User: How does this 63-residue minibinder sit on its target, an NmrA-like domain-containing protein from leotiomyceta?

Target: MKAIAVAGGTGHVGRTIVEILAQSPAFKLIVLGRKESPSNPEEPVHVAVDYSNVEAVATALEQHNVHTVISAIQVANEEASAAEANLIKAAGQSSSVKRFIMSGWGSLPSEMSPTSVFQKSSLEALRKTDLEWTRFAVGYFLDCYNLTSLKTHLPPLSFAIDVANKKAAIPGTGNEPIAFTYTYDVGKFVAAFLEEPKWDELTFCYGEKTTWNEFVKVAEEVTGSSFDVTYDPLEKLQKGETTELPAQKAELALSPFPEALTRQLLALLGIWSVTGQFDIPHEGSLNAKYPEIKPVTIREALQDGWRR

Starting design: MSDFKTPEEVIDYFKDDLPDSSFDMGGGNLVAIGFQAKRLIKKFPEKKDEIKEYAQKYLKHLQ

A model of the two together, with the target as the first chain:
């Protein structure tokens, strides 16, 4: 039985990973967070940690005989970046920890990412340790499209396809390859991957590789409705511009974030769709190695949330 | 839509869950944080200022 600590294990992706790993007798789960849980032998142990105290974190990892640390910290600000860097340092100082999975859980790495500076900080910290480490690239999360019976901890995100309003604002040509992935399938790939004897510095898994045009076609079939489709070519996206979807209009007007910044981030997400950041390779992927894992398809996800 | 039934659950989400959550889709996670904050402010307007404070921590490095 291998002890696995999950930082961010109560969050969106982290909770999903914990839930899947806890089903396996191969793993003992420790959730790192801000609160200790009451003792419950049927649930993962929750350990409260102060990431600013590297020695205390290292001691907690040792006390639980942690072999592998998985980070699902939302590394999108300076505080969270420092927390992951300190967790890495603590893991490297711990006598029991051998392996570390860096946070990210999304697109292929890009220097154009608004969080790339934080990813560089974590990589720098990892390279100073003797840990075997990796980071996952998984594509675009299908969970963002309003699942119902398929469980998800992810919030919805209105991008490219507004299924409720039967409209699409497709980045690029719509024929660029994109991997669409259900988060629980990422959890299944992680469970298999933890048993790998050797890790590469970048690990790939995905659900279904297809295109936005095919996504729209499936959405039309599932809903029995025609969609009004507009395309935002790469040149438009590079100017920070997108075609606004009805679902986005209401959210932009009321978001606590500056509207101009949110539009720039939506344009950047479109650039990712066009420039290959969601095109997860099959060769070298966990999909190629574990073909028995059958990911949820776009049709299954849309039928779950939209056929009614 | 999230299953938050009380304003305290929303604040706990932003304090304890959101900073420890990750899904990086080329900045899509930042958009999702903004949209989620708006949805929760609409549902629990008495917590508007607290929700804004926690959500805006993700903007600091972009400015």
């Amino acid at each position: 039985m291998k002890a696995i600590a999950v930082a961010g294990g109560t969050g969106h992706v982290g909770r999903t990973i914990v839930e899947i790993l806890a089903q396996s007798p191969a793993f003992k789960l420790i959730v790192l967070g801000r609160k200790e849980s009451p003792s419950n032998p049927e649930e993962p142990v929750h350990v409260a940690v102060d990431y600013s105290n590297v020695e205390a974190v290292a001691t907690a990892l040792e006390q639980h005989n942690v072999h592998t640390v998985i980070s699902a910290i939302q590394v999108a600000n300076e505080e969270a970046s420092a927390a992951e860097a300190n967790l890495i340092k603590a893991a490297g100082q711990s006598s029991s920890v051998k392996r570390f999975i860096m946070s990210g859980w999304g697109s292929l790495p890009s220097e154009m990412s608004p969080t790339s500076v934080f990813q560089k900080s974590s990589l720098e910290a990892l390279r100073k340790t003797d840990l075997e480490w990796t980071r996952f690239a998984v594509g675009y999360f299908l969970d963002c499209y309003n699942l119902t019976s398929l469980k998800t901890h992810l919030p919805p995100l209105s991008f490219a396809i507004d299924v409720a309003n039967k409209k699409a604002a497709i980045p690029g040509t719509g024929n660029e390859p994109i991997a669409f992935t259900y988060t629980y399938d990422v959890g299944k790939f992680v469970a298999a991957f933890l048993e790998e004897p050797k890790w590469d510095e970048l690990t790939f898994c995905y659900g279904e590789k297809t295109t936005w045009n095919e996504f729209v076609k499936v959405a039309e079939e599932v809903t029995g409705s025609s969609f009004d489709v507009t395309y935002d070519p790469l040149e438009k996206l590079q100017k920070g511009e997108t075609t606004e979807l009805p679902a986005q209009k209401a959210e932009l007007a009321l978001s606590p974030f500056p509207e101009a910044l949110t539009r720039q981030l939506l344009a950047l997400l479109g650039i990712w769709s066009v420039t290959g950041q969601f095109d997860i390779p099959h060769e070298g992927s966990l999909n190629a190695k574990y073909p028995e894992i059958k990911p949820v398809t776009i049709r299954e996800a849309l039928q779950d949330g939209w056929r009614r | 839509m999230s299953d938050f039934k009380t304003p305290e659950e929303v604040i706990d989400y932003f304090k304890d869950d959101l900073p420890d959550s990750s899904f990086d889709m080329g900045g899509g996670n930042l958009v999702a944080i903004g949209f989620q904050a708006k949805r929760l402010i609409k549902k629990f307007p008495e917590k508007k200022d607290e929700i804004k404070e926690y959500a805006q921590k993700y903007l600091k490095h972009l400015q």

Reply: A binder loop, from Pro19 to Met25, runs along the target, forming backbone hydrogen bonds and setting Phe23 and Met25 against aromatic rings. The binder's first helix lies beside target His12 and Lys35, while its second and third cover a largely hydrophobic surface including Pro256, Phe257 and Leu265. All structures and binding outcomes here are computer predictions, not measurements.

User: What does p.Ser22Gly do to the binder?

Reply: It is predicted to boost binding and is kept. Gly22 retains the backbone hydrogen bond with target Ala72 but gives up serine's bond to target Ser103. A smaller, more flexible residue may let the loop settle more comfortably.

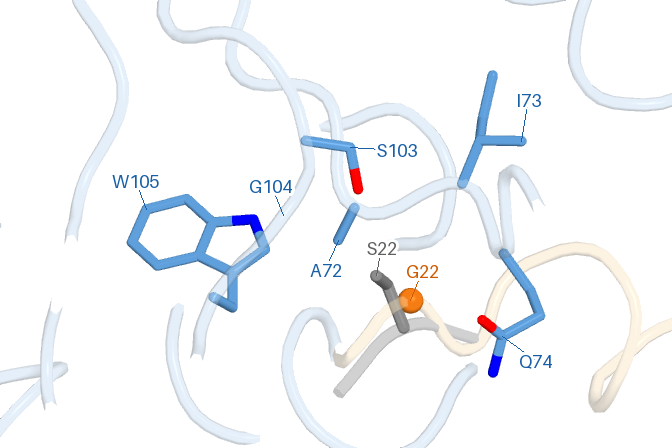
p.Ser22Gly near target Ala72 and Ser103, with the old side chain gray, the new residue orange and target residues blue. Only one of the repeated predictions is pictured each time, with dashes for its possible hydrogen bonds; some don't hold up in repeat predictions, and the text doesn't count them.

User: And p.Asp17Phe?

Reply: It scores level with the best design so far and is not adopted. Aspartate only grazes target Thr10, whereas phenylalanine lies against Thr10, Gly11 and His12. Binder Tyr13 loses its hold on that histidine, possibly cancelling the gain.

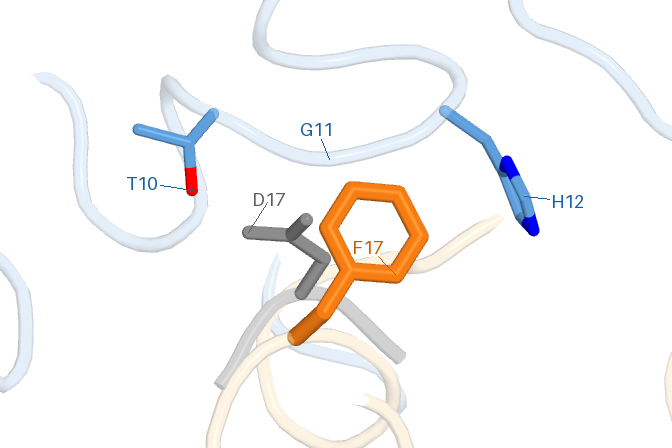
p.Asp17Phe beside target Thr10, Gly11 and His12.

User: How does p.Met25Arg/p.Arg39Asn fare?

Reply: This mutant comes out behind in the prediction and is dropped. Met25 nestles among target Tyr140, Phe141, Cys144 and Phe278, of which arginine keeps only Phe278. In the second helix, Asn39 loses arginine's contacts with target Pro156 and its salt bridge to Glu251. Charge probably suits the aromatic patch poorly, but either mutation could be responsible.

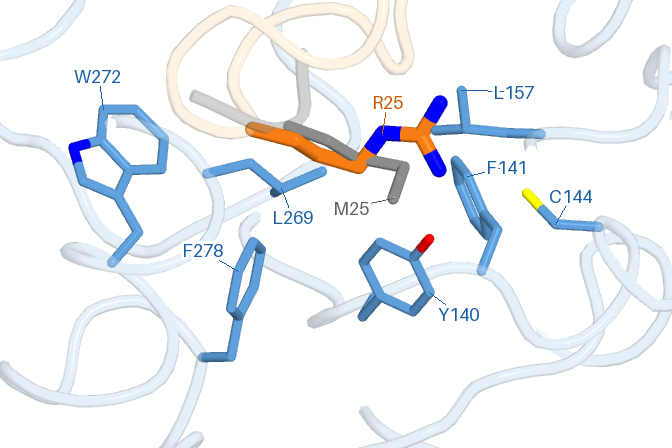
p.Met25Arg with target Tyr140, Phe141, Cys144 and Phe278.

User: What about p.His61Glu, in the third helix?

Reply: Predicted binding is essentially unchanged, so His61 stays. Histidine touches target Phe118 and hydrogen-bonds to the Pro114 backbone. Glutamate instead meets target Asn77 and the like-charged Glu78, an exchange with no evident net benefit.

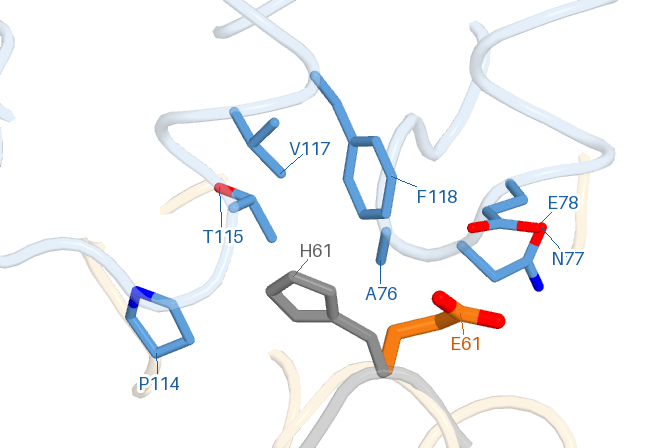
p.His61Glu near target Asn77, Glu78, Pro114 and Phe118.

User: And p.Val31Met, in the second?

Reply: It roughly ties with the best design so far, and Val31 remains. Both side chains touch target Leu265 and Leu266, with methionine trading Leu157 for Thr262. This surface seems to accept either hydrophobic shape.

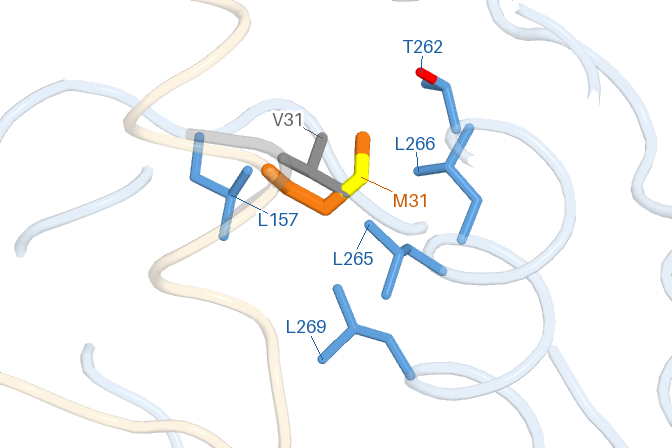
p.Val31Met among target Leu157, Thr262, Leu265 and Leu266.

User: What happens with p.Lys38Tyr?

Reply: It scores above the best design so far and is carried forward. This second-helix position still contacts target Glu251 and Leu254, and now reaches Ala250 in place of Ser255. A broad ring may cover that surface better than a flexible lysine.

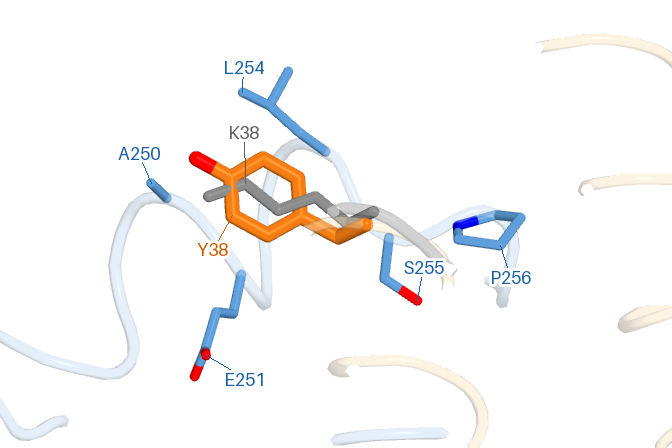
p.Lys38Tyr beside target Ala250, Glu251 and Leu254.

User: How about p.Lys52Trp?

Reply: The prediction hardly moves, so Lys52 stays. Either residue rests on target Pro256 from the third helix, and the larger ring finds no additional partner.

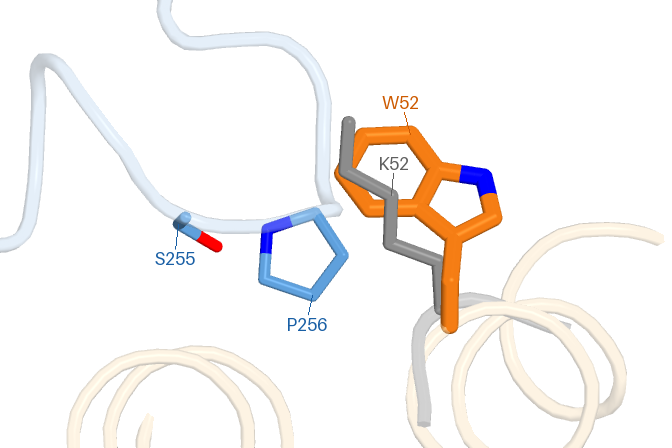
p.Lys52Trp near target Ser255 and Pro256.

User: What does p.Leu18Phe do?

Reply: It is predicted to diminish binding and is discarded. This loop leucine only brushes target His12 and Gln74, and phenylalanine brushes just Gln74. Those faint contacts explain little, though binder Tyr13 also stops packing against target His12, suggesting an indirect disturbance.

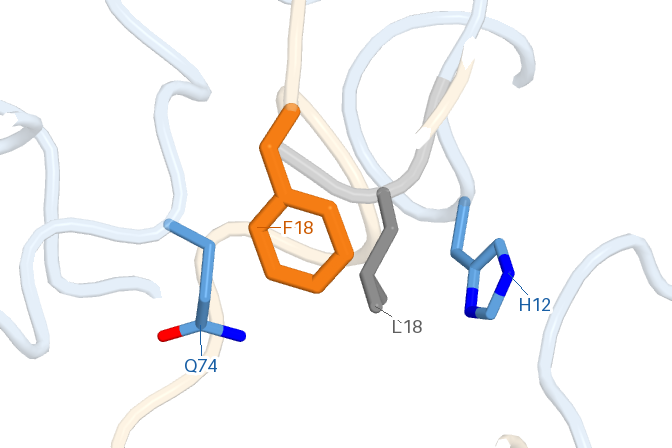
p.Leu18Phe with target His12 and Gln74.

User: And p.Phe23Leu/p.Gly26Ile?

Reply: The mutant scores below the best design so far, and neither mutation is kept. Leu23 retains target Phe141 but exchanges His12 and Pro155 for Val13 and Leu154. Ile26 presses on target residues that glycine merely skims, including Pro114, Leu268 and Trp272. Meanwhile, the loop's hydrogen bonds rearrange, and binder Asp24 loses its backbone bond with target Ser107. Extra packing may come at the expense of loop geometry, though the two mutations cannot be separated.

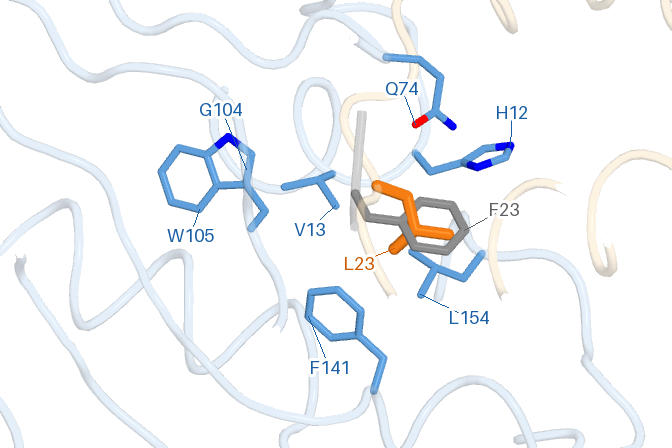
p.Phe23Leu among target His12, Val13, Phe141 and Leu154.

User: What comes of p.Gln36Glu/p.Leu59Ile?

Reply: It comes out ahead in the prediction, and both mutations are kept. In the second helix, Glu36 gives up glutamine's contact with target Pro155. In the third, Ile59 covers target Phe257 and Leu261 as leucine does. Neither change obviously explains the gain. Elsewhere, binder Gly26 acquires backbone hydrogen bonds to target Ser107 and Trp272, which may help, although other bonds are lost.

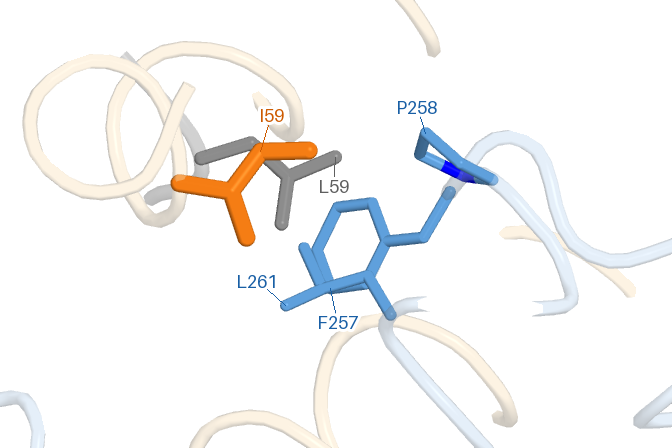
p.Leu59Ile beside target Phe257 and Leu261.

User: And p.Gln63Asn?

Reply: It scores about the same and is set aside. Neither amide makes lasting contact with the target from the binder's C-terminus.

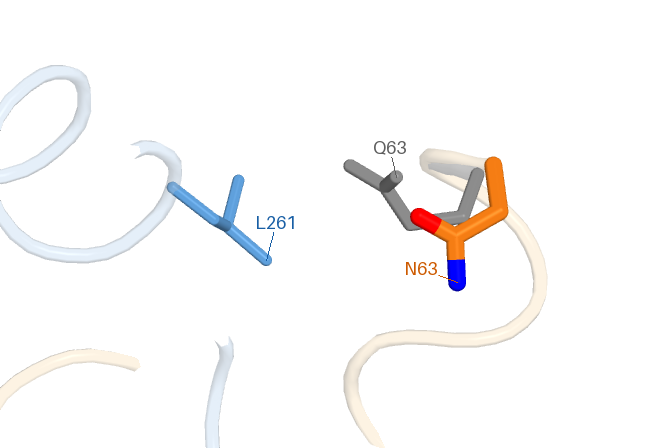
p.Gln63Asn with target Leu261.

User: How does p.Pro19Tyr/p.His61Met compare?

Reply: The pair is predicted to diminish binding and is rejected. Pro19 lies against target Arg34 and shares a backbone hydrogen bond with Gln74, whereas tyrosine scarcely reaches Gln74. Met61 keeps target Phe118 but lacks histidine's bond to Pro114. Losing either anchor, or proline's rigidity, could account for the result.

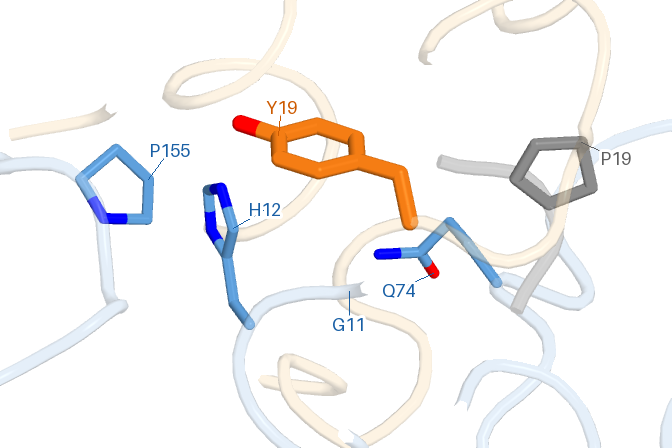
p.Pro19Tyr near target His12 and Gln74, with the old binder overlaid on the new pose.

User: What about p.Ser2Lys/p.Asp17Glu?

Reply: This mutant scores above the best design so far and replaces it. Position 2 has no persistent target contact before or after, and position 17 shifts from glancing contact with target Lys35 to equally light contact with Thr10 and Gly11. Binder Asp24 regains its backbone bond with target Ser107, but the cause of the gain is unclear, and neither mutation can be credited alone.

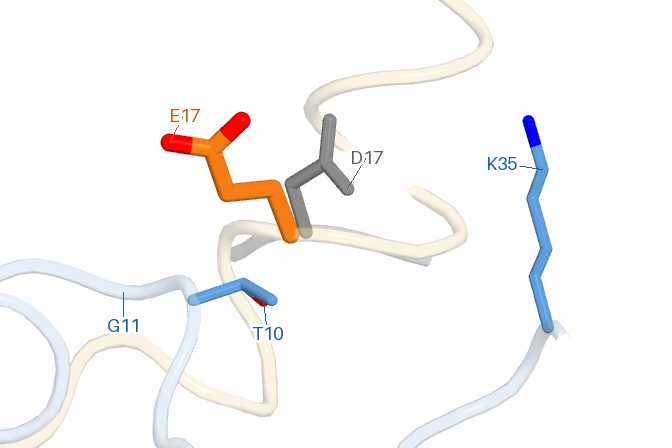
p.Asp17Glu near target Thr10, Gly11 and Lys35.

User: And p.Gly22Val/p.Arg39Thr?

Reply: It comes out far behind in the prediction and is dropped. Val22 keeps the backbone bond with target Ala72, adds one with Val13, and pushes against Ala72, Ile73, Gln74 and Trp105. Thr39 loses the salt bridge to target Glu251. Crowding at position 22 would fit glycine's advantage over serine, but both mutants lacking Arg39 also fall behind, so either change may contribute.

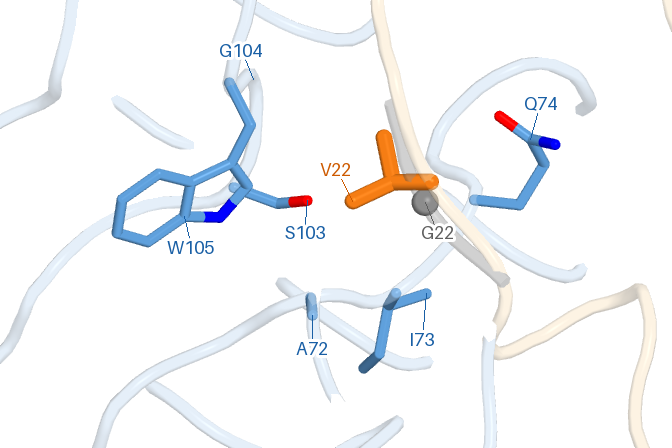
p.Gly22Val among target Ala72, Ile73, Gln74 and Trp105.

User: Which design is best overall?

Reply: The one carrying p.Ser2Lys/p.Asp17Glu/p.Ser22Gly/p.Gln36Glu/p.Lys38Tyr/p.Leu59Ile. It scores far above the starting design, and its interface is predicted with confidence.

Final design: MKDFKTPEEVIDYFKDELPDSGFDMGGGNLVAIGFEAYRLIKKFPEKKDEIKEYAQKYIKHLQ

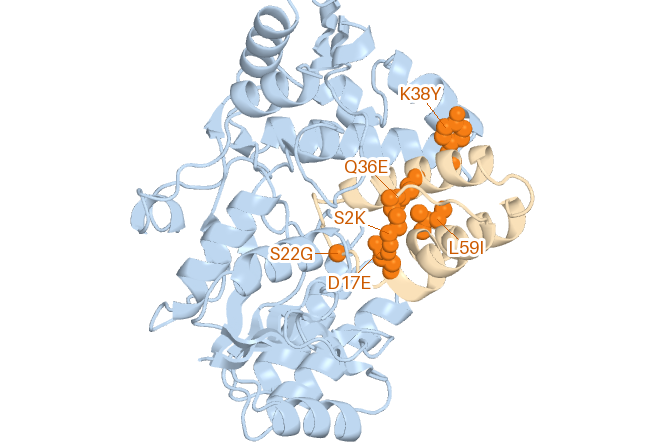
The final complex, with the target pale blue, the binder pale orange and side chains that differ from the start as orange spheres.

User: What does this target want from a binder?

Reply: The predictions favor a closely fitting loop whose backbone hydrogen-bonds with target Ala72, Gln74, Trp105 and Ser107. Glycine is preferred at binder position 22. Hydrophobic Phe23 and Met25 meet the patch around target Phe141, while binder Asp24 bonds to target Thr115 and Gln119.

On the helices, they favor tyrosine over lysine at position 38. Nonpolar binder residues Leu30, Val31, Ile33 and Ile59 cover target Phe257, Leu261, Leu265 and Leu266, and binder Arg39 supplies a positive charge opposite target Glu251.

The predictions argue against phenylalanine at binder position 18. With less certainty, since these changes come in pairs, they also discourage branched side chains at 22 or 26, charge at 25, and replacing Pro19, Phe23 or Arg39. Large hydrophobic replacements at 17, 31 and 52 bring no predicted gain, so preserving the loop's fit looks more useful than simply adding bulk.